# Antibody mutations at the FliW interface

The target was flagellar assembly factor FliW from Carboxydothermus hydrogenoformans.

Target sequence: MFILRLFSPAFGEIEADESQIFSFPEGLPGFSHLKKFLLIRHRDNSPFFFLIAIDEPEIYFILIEPSRLLADYHVELSCEQQGLLHLSEETPVLSLNIVRIPPEAKEMIINLKAPVVFNLQEKIARQIILDADYPVRYPIPLSKVKEKADAGTK

Starting antibody Fv, numbered sequentially along each chain: VH: QVQLQQSGPGLVKPSQTLSLTCAISGDSVSSREAAWNWIRQSPSRGLEWLGRTYYYSNWRNDYAESVKSRITINPDTSKNQFSLQLNSVTPEDTAVYYCARDLYETGSSQGAFDIWGQGTMVTVSS VL: DIQMTQSPSSLSASVGDRVTITCRTSQRINSYLHWYQQKPGKAPKLLIQAVSTLQSGVPSRFSGSGSGTDFTLTISSLQPEDFATYYCQQSDTFGQGTKVEIK

Folding the sequences together gives this model.
């Protein structure tokens, strides 16, 4: 078992194993040089994840699993896109969307046009721009998030 | 509302440095949600992106390859503005120069310029 | 490098006409395609973000569509204030523009 230790200004000291590390062959838009990311779930049963750049851990993204909030949202990849991710029908896949939660905000902004798609078997991932007509900027009230029990303890 | 106001000289001699400034109101140059860009427009080359500066944990810059050896873009947090310096200019650098905002609100640059400055005509001539 | 070609380079149309402008890329892009309007002496104005999302305050007669390498801006009923040059853009590259002249 490989244990990775890194320090992030936002998260402090992090210990993770290799099952949480994903290779991004093209990085992310604006960060094409960052090829490896650590994926961490925010908490048990949370729809939120953090994607932390291993080489520059001050850089991170907040991701959400949209199926828990958006029943009609469907990620459909072209054959070319499936090939870039080495996907077959049996490949386990995770699809997450980048979100922004502005300070003091009552809503979050989800990028529905370009999910981050993870090949859970080969540990590769890419941000995919969908052919479907989804918005890049989709606001959702934080009050609709089912995980407000944790926020409500304050 | 966010507004961008440009300033700087409209005439620059060949081999000298072109210097422009873009003042920001209604937003912060250090916002983690935005990148601050310079774009120019000429009849021969059309619209041409030059580079950007942005704050994401650290100050960062991206420059177009065509000008990378000559360009510097700097933020000024105390004045809430950012600048363009383009060294060793020639008549081919004659253009209207724009500053523009690009939003990072979804965690990566979308590459859309939603707010523009008014433009500055810069002529490079003897 | 991805090349972006707009068609047509210019056109003349009457008020009320349906206008279609095409942007073709040399290969499938891994970025968002945007549309801008520029009137003489003014900065470009973002009309459509990410293929089809209208910016606030943009009239509904403007629409965008496309995927892969072929993208389209449509003005369903041309108005006098739509006289302008239109640009597509992705990443750090702009199309060469399409000038729309009203007869």
């Amino acid at each position: 078992m490989f244990i990775l230790r890194l320090f992030s200004p936002a998260f402090g000291e992090i210990e993770a194993d290799e099952s949480q590390i994903f290779s991004f062959p093209e990085g992310l838009p604006g960060f094409s040089h960052l090829k490896k990311f650590l994926l961490i779930r925010h908490r048990d049963n949370s729809p939120f994840f953090f994607l932390i750049a291993i080489d520059e851990p001050e850089i991170y993204f907040i991701l959400i699993e949209p199926s828990r909030l958006l029943a009609d949202y469907h990620v459909e990849l072209s054959c070319e896109q499936q090939g870039l991710l080495h996907l077959s029908e049996e490949t386990p896949v995770l699809s997450l969307n980048i979100v922004r939660i502005p300070p003091e905000a009552k809503e979050m902004i989800i990028n529905l046009k370009a999910p981050v798609v993870f090949n859970l078997q080969e540990k590769i991932a890419r941000q995919i721009i969908l052919d479907a007509d989804y918005p890049v900027r989709y606001p959702i009230p934080l009050s609709k998030v089912k995980e407000k029990a944790d926020a409500g303890t304050k | 509302q966010v507004q961008l106001q440009q300033s700087g000289p409209g005439l620059v001699k060949p081999s000298q440095t072109l210097s422009l400034t873009c003042a920001i109101s209604g937003d912060s140059v250090s916002s983690r949600e935005a990148a601050w860009n310079w774009i120019r427009q000429s009849p021969s080359r059309g619209l041409e992106w030059l580079g950007r500066t942005y704050y994401y944990s650290n100050w960062r810059n991206d420059y177009a390859e065509s000008v990378k050896s000559r360009i510097t873009i700097n933020p000024d947090t105390s004045k809430n503005q950012f600048s363009l310096q383009l060294n060793s200019v020639t008549p081919e650098d004659t253009a209207v120069y724009y500053c523009a905002r690009d939003l990072y609100e979804t965690g990566s640059s979308q590459g859309a310029f939603d707010i523009w400055g008014q433009g500055t005509m810069v002529t490079v001539s003897s | 490098d991805i090349q972006m070609t707009q068609s047509p380079s210019s056109l003349s149309a009457s008020v009320g006409d349906r206008v279609t402008i095409t942007c073709r890329t040399s290969q499938r892009i891994n970025s968002y395609l945007h549309w801008y309007q520029q009137k003489p002496g003014k900065a470009p104005k973002l009309l459509i973000q990410a293929v089809s999302t209208l910016q606030s305050g943009v009239p509904s007669r403007f629409s965008g569509s496309g995927s892969g390498t072929d993208f389209t801006l449509t003005i369903s009923s041309l108005q006098p204030e739509d006289f302008a040059t239109y640009y597509c853009q992705q990443s750090d590259t702009f199309g060469q523009g399409t000038k729309v002249e009203i007869k």

Every structure and binding outcome here came from prediction, not measurement.

## Heavy CDR2 and the light framework

Trial 1 compared heavy Tyr56Gly with the running best, then the starting design, and predicted binding was far worse. The tyrosine had rested against target Phe31 and Ile59 and hydrogen-bonded to the backbone of target Tyr60. With glycine, the antibody could not be placed reliably on FliW, suggesting that this side chain had been an anchor. Tyrosine stayed.

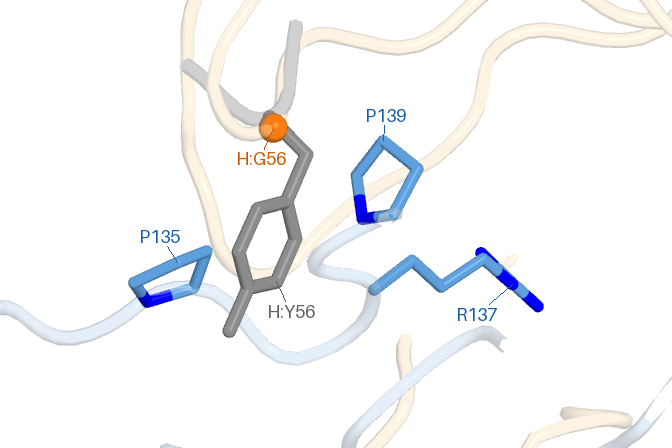
Heavy Tyr56Gly with target Pro135, Arg137 and Pro139, the old binder overlaid on the new pose (old side chain gray, new orange, target residues blue). Throughout, dashed lines are the polar contacts of just the one model drawn; some don't hold up in repeat predictions, and the text doesn't count them.

When trial 2 introduced light Gln49Tyr, the prediction was tighter binding. Glutamine at this framework position had only grazed target Val136, whereas tyrosine hydrogen-bonded to target Arg137, probably helped by its longer reach. Light Asn30 also gained a bond to the backbone of target Gln127. The mutation was kept.

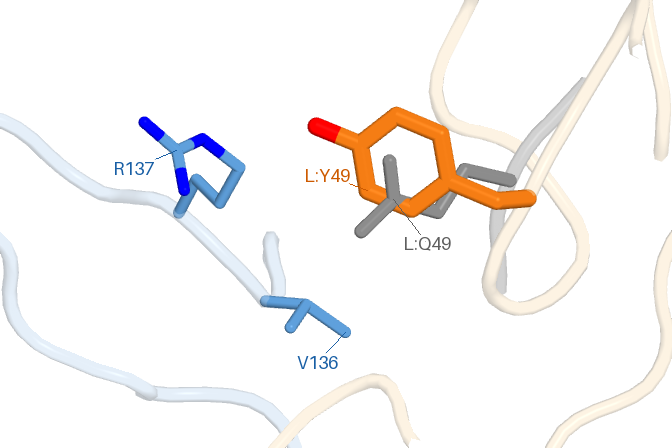
Light Gln49Tyr with target Val136 and Arg137.

Following light Tyr49Pro in trial 3, the modelled complex was less stable. Proline, which has no hydrogen-bonding side chain, lost the link to target Arg137. The pose shifted, and light Arg28 lost its salt bridge to target Asp131. Both the missing hydroxyl and proline's backbone constraint may have mattered, and tyrosine remained.

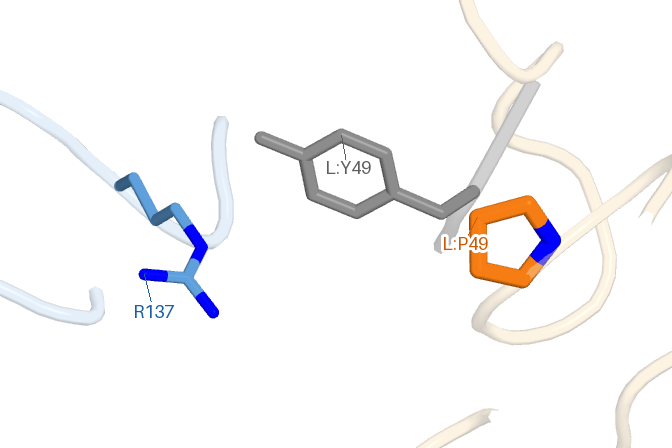
Light Tyr49Pro with target Arg137.

## Heavy CDR3 and the target's Pro29 to Phe31 loop

Heavy Ser109Gly, in trial 4, was predicted to be about equivalent to the running best. Serine had made no lasting contact, while glycine formed a backbone-to-backbone hydrogen bond with target Pro29. Losses elsewhere, including heavy Tyr56's packing against target Phe31, may have offset that gain. The mutation was not kept.

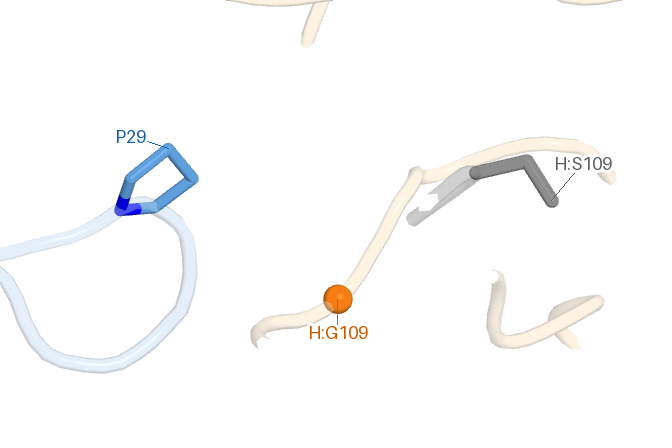
Heavy Ser109Gly with target Pro29, the old binder overlaid on the new pose.

With heavy Tyr104Leu introduced in trial 5, predicted binding held steady. The ring had lain against target Gly30 and Phe31, while leucine merely brushed target Arg100. New hydrogen bonds from heavy Ser57 and Asn58 to target Glu58 perhaps compensated. Tyrosine was retained.

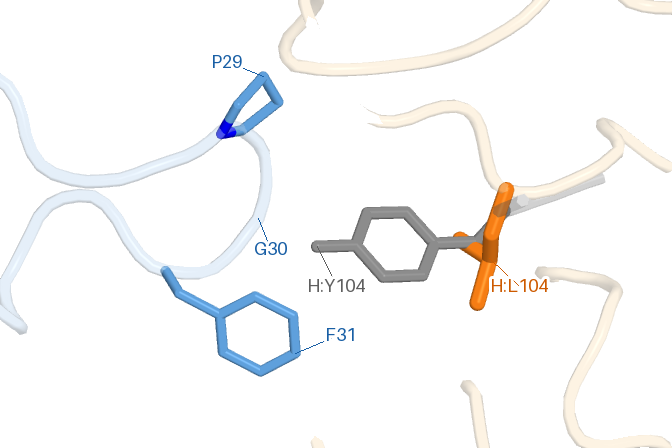
Heavy Tyr104Leu with target Pro29, Gly30 and Phe31.

After heavy Ser109Tyr in trial 6, the complex was predicted to be more stable. Where serine had found no consistent partner, tyrosine lay against target Pro29 and Gly30. A proline ring and an exposed glycine backbone suit a flat aromatic group, which may explain why this packing helped when the backbone bond in trial 4 had not. This became the running best.

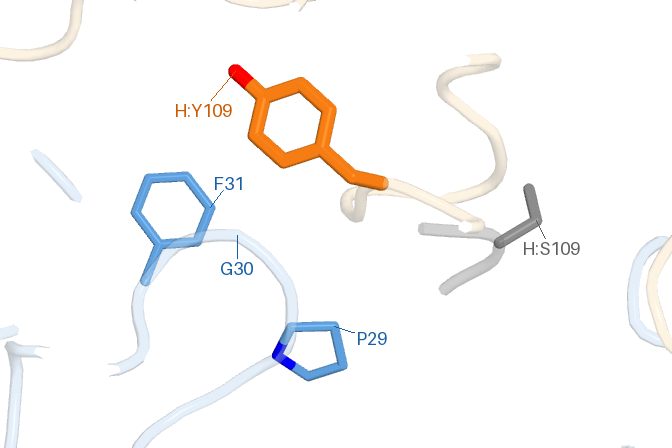
Heavy Ser109Tyr with target Pro29, Gly30 and Phe31, the old binder overlaid on the new pose.

## Heavy CDR2 around target Phe31

Trial 7 set heavy Tyr56Met against the running best, and computed binding was worse. Methionine still reached target Phe31 but lost target Ile59, and the salt bridge from light Arg28 to target Asp131 disappeared. A flexible chain apparently spanned the two hydrophobic residues less well than a ring. The mutation was dropped.

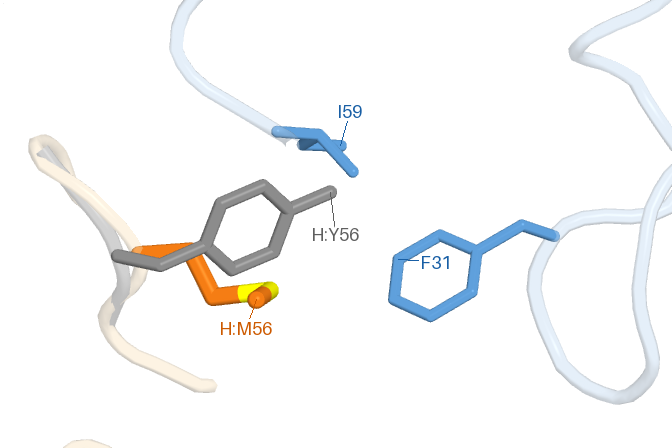
Heavy Tyr56Met with target Phe31 and Ile59, the old binder overlaid on the new pose.

When heavy Tyr56Phe went in for trial 8, expected binding was about unchanged. Phenylalanine preserved the contacts with both target Phe31 and Ile59, suggesting that tyrosine's ring mattered more than its hydroxyl. The running best kept tyrosine.

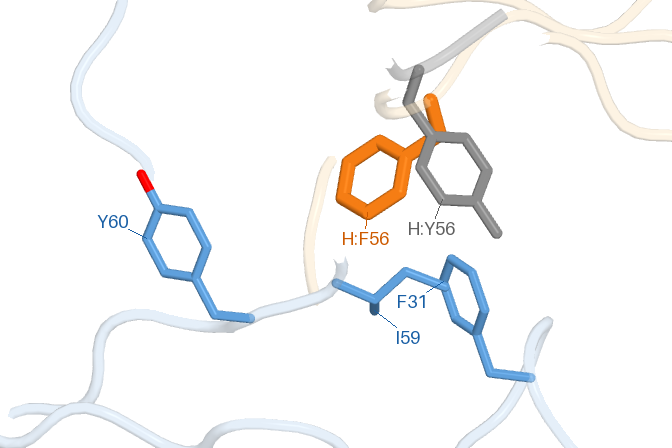
Heavy Tyr56Phe with target Phe31, Ile59 and Tyr60, the old binder overlaid on the new pose.

Following heavy Tyr56Arg in trial 9, the modelled complex was more stable. Like methionine, arginine kept target Phe31 and gave up target Ile59, but it also packed against target His33 and hydrogen-bonded to the backbone of target Gly30. Its nonpolar stem and hydrogen-donating tip plausibly supplied a combination that methionine could not. Arginine was carried forward.

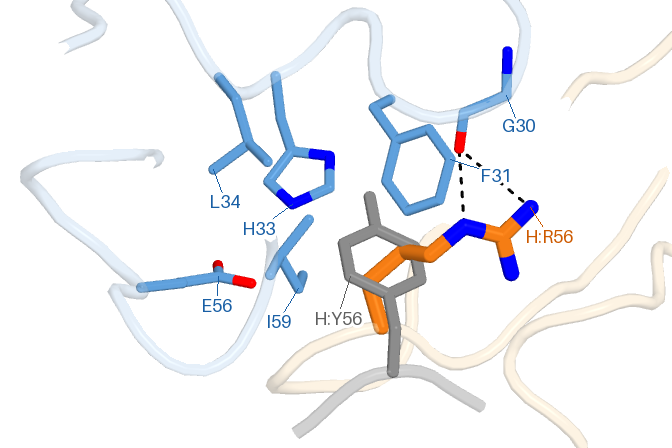
Heavy Tyr56Arg with target Gly30, Phe31, His33 and Ile59.

## Light CDR1 along the target backbone

In trial 10, light Asn30Thr was predicted to be probably worse than the running best. Asparagine had hydrogen-bonded to the backbone of target Gln127 and Ile129, whereas threonine scarcely reached the latter. The shorter, branched side chain likely could not replace the amide, although the outcome was uncertain. Asparagine stayed.

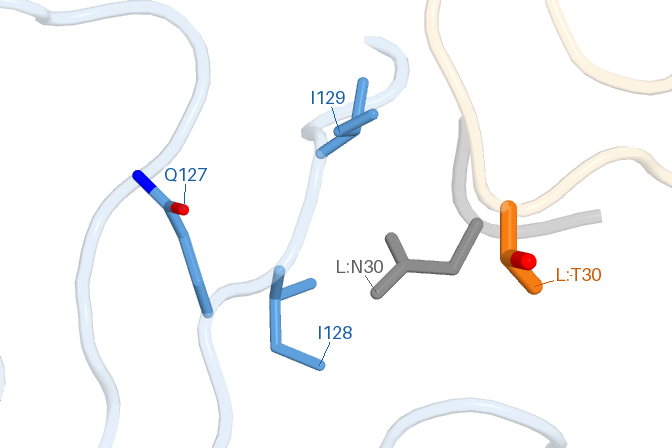
Light Asn30Thr with target Gln127, Ile128 and Ile129.

## Heavy CDR3 near target Val136, Arg100 and Phe31

Introducing heavy Gln110Ser in trial 11 left predicted binding steady. Glutamine had only skimmed target Val136, and serine made no persistent contact, so there was presumably little to lose. The mutation was not adopted.

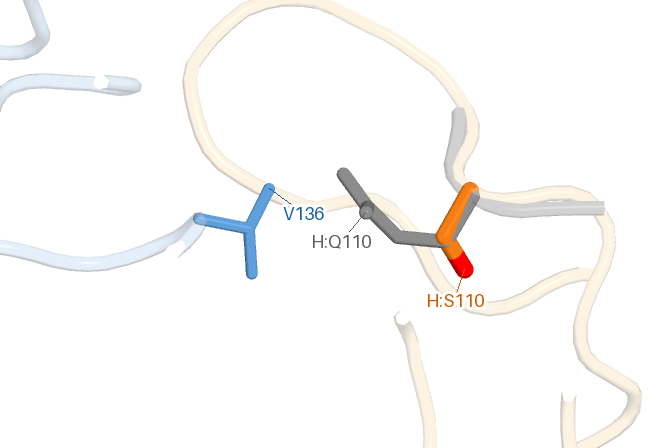
Heavy Gln110Ser with target Val136.

After heavy Gln110Tyr in trial 12, the computed complex was more stable. Tyrosine turned that marginal touch on target Val136 into packing and hydrogen-bonded to target Arg100, which also gained a salt bridge with heavy Glu105 and a hydrogen bond with heavy Ser108. A ring with a polar tip seemed to suit this mixed surface, even though light Ser52 lost its bond to target Asp133. The mutation was kept.

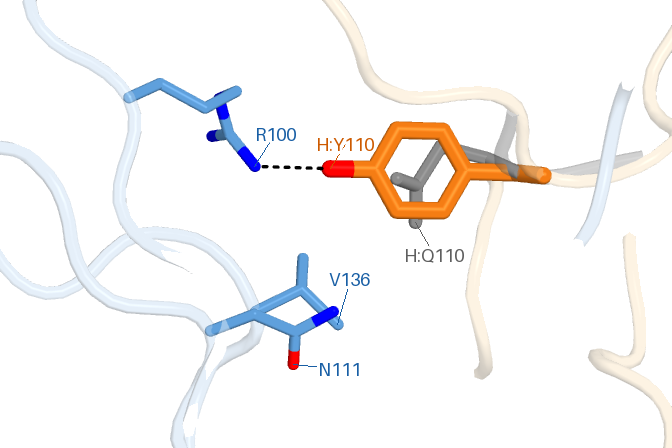
Heavy Gln110Tyr with target Arg100, Asn111 and Val136.

Heavy Thr106Met, in trial 13, roughly matched the running best in predicted binding. Threonine had packed against target Arg100, and the longer methionine lay against target Pro102 instead. This looked like an even trade, and threonine remained.

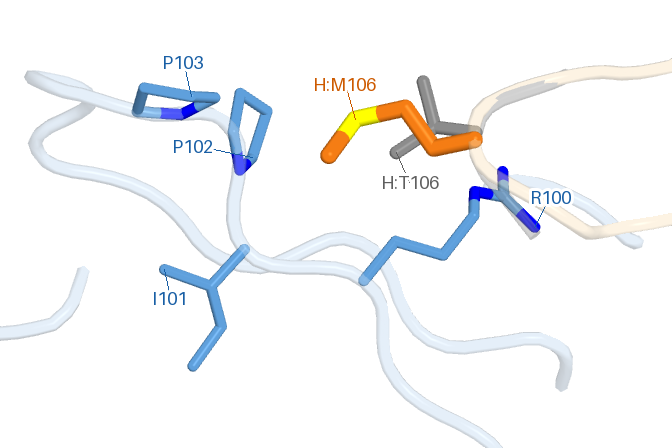
Heavy Thr106Met with target Arg100, Ile101, Pro102 and Pro103.

When trial 14 introduced heavy Gly107Trp, predicted binding was slightly tighter. Glycine had made only glancing contact with target Phe61, while tryptophan settled against target Phe31, an aromatic partner. Heavy Ser108 and Tyr110 lost their hydrogen bonds to target Arg100, which may have limited the benefit. The mutation was carried forward.

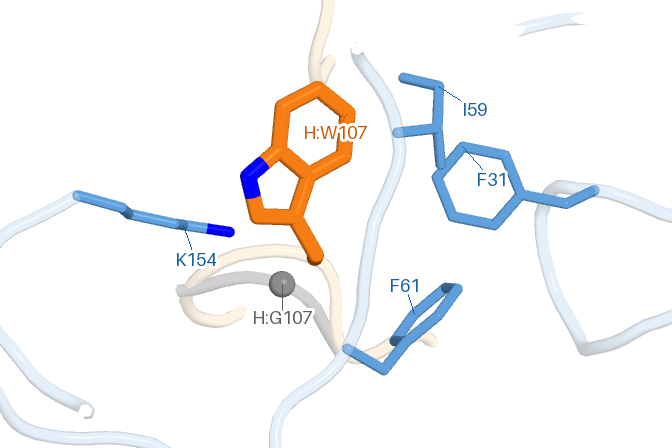
Heavy Gly107Trp with target Phe31, Ile59 and Phe61.

## The whole interface

The best design combined light Gln49Tyr with heavy Tyr56Arg, Gly107Trp, Ser109Tyr and Gln110Tyr. It was predicted to bind far better than the start, with a confidently modelled interface.

Final sequence: VH: QVQLQQSGPGLVKPSQTLSLTCAISGDSVSSREAAWNWIRQSPSRGLEWLGRTYYRSNWRNDYAESVKSRITINPDTSKNQFSLQLNSVTPEDTAVYYCARDLYETWSYYGAFDIWGQGTMVTVSS VL: DIQMTQSPSSLSASVGDRVTITCRTSQRINSYLHWYQQKPGKAPKLLIYAVSTLQSGVPSRFSGSGSGTDFTLTISSLQPEDFATYYCQQSDTFGQGTKVEIK

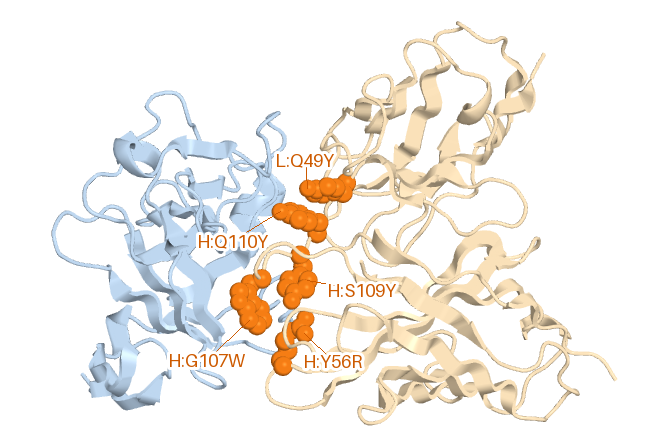
The final complex, with the target pale blue, the binder pale orange and side chains that differ from the start as orange spheres.

The predictions favored large side chains around the target loop from Pro29 to His33: aromatic rings at heavy 107 and 109, and an arginine at heavy 56 that both packed and bonded to the backbone. Near target Val136 and Arg137 they favored tyrosines at heavy 110 and light 49, although the latter's hydrogen bond was absent from the final model. Light Asn30's amide was probably worth keeping for its backbone bonds.

Other parts of the modelled interface were never tested by mutation. Light Tyr32 packed against target Ala114, Ile129 and Val136. Salt bridges joined heavy Glu105 to target Arg100 and Arg137, heavy Arg32 to target Glu58, and light Arg28 to target Asp131.

The predictions disfavored glycine or methionine at heavy 56, proline at light 49 and probably threonine at light 30. Extra length alone did not help at heavy 106. What they mostly favored was a ring or an arginine that added packing or a hydrogen bond to the target.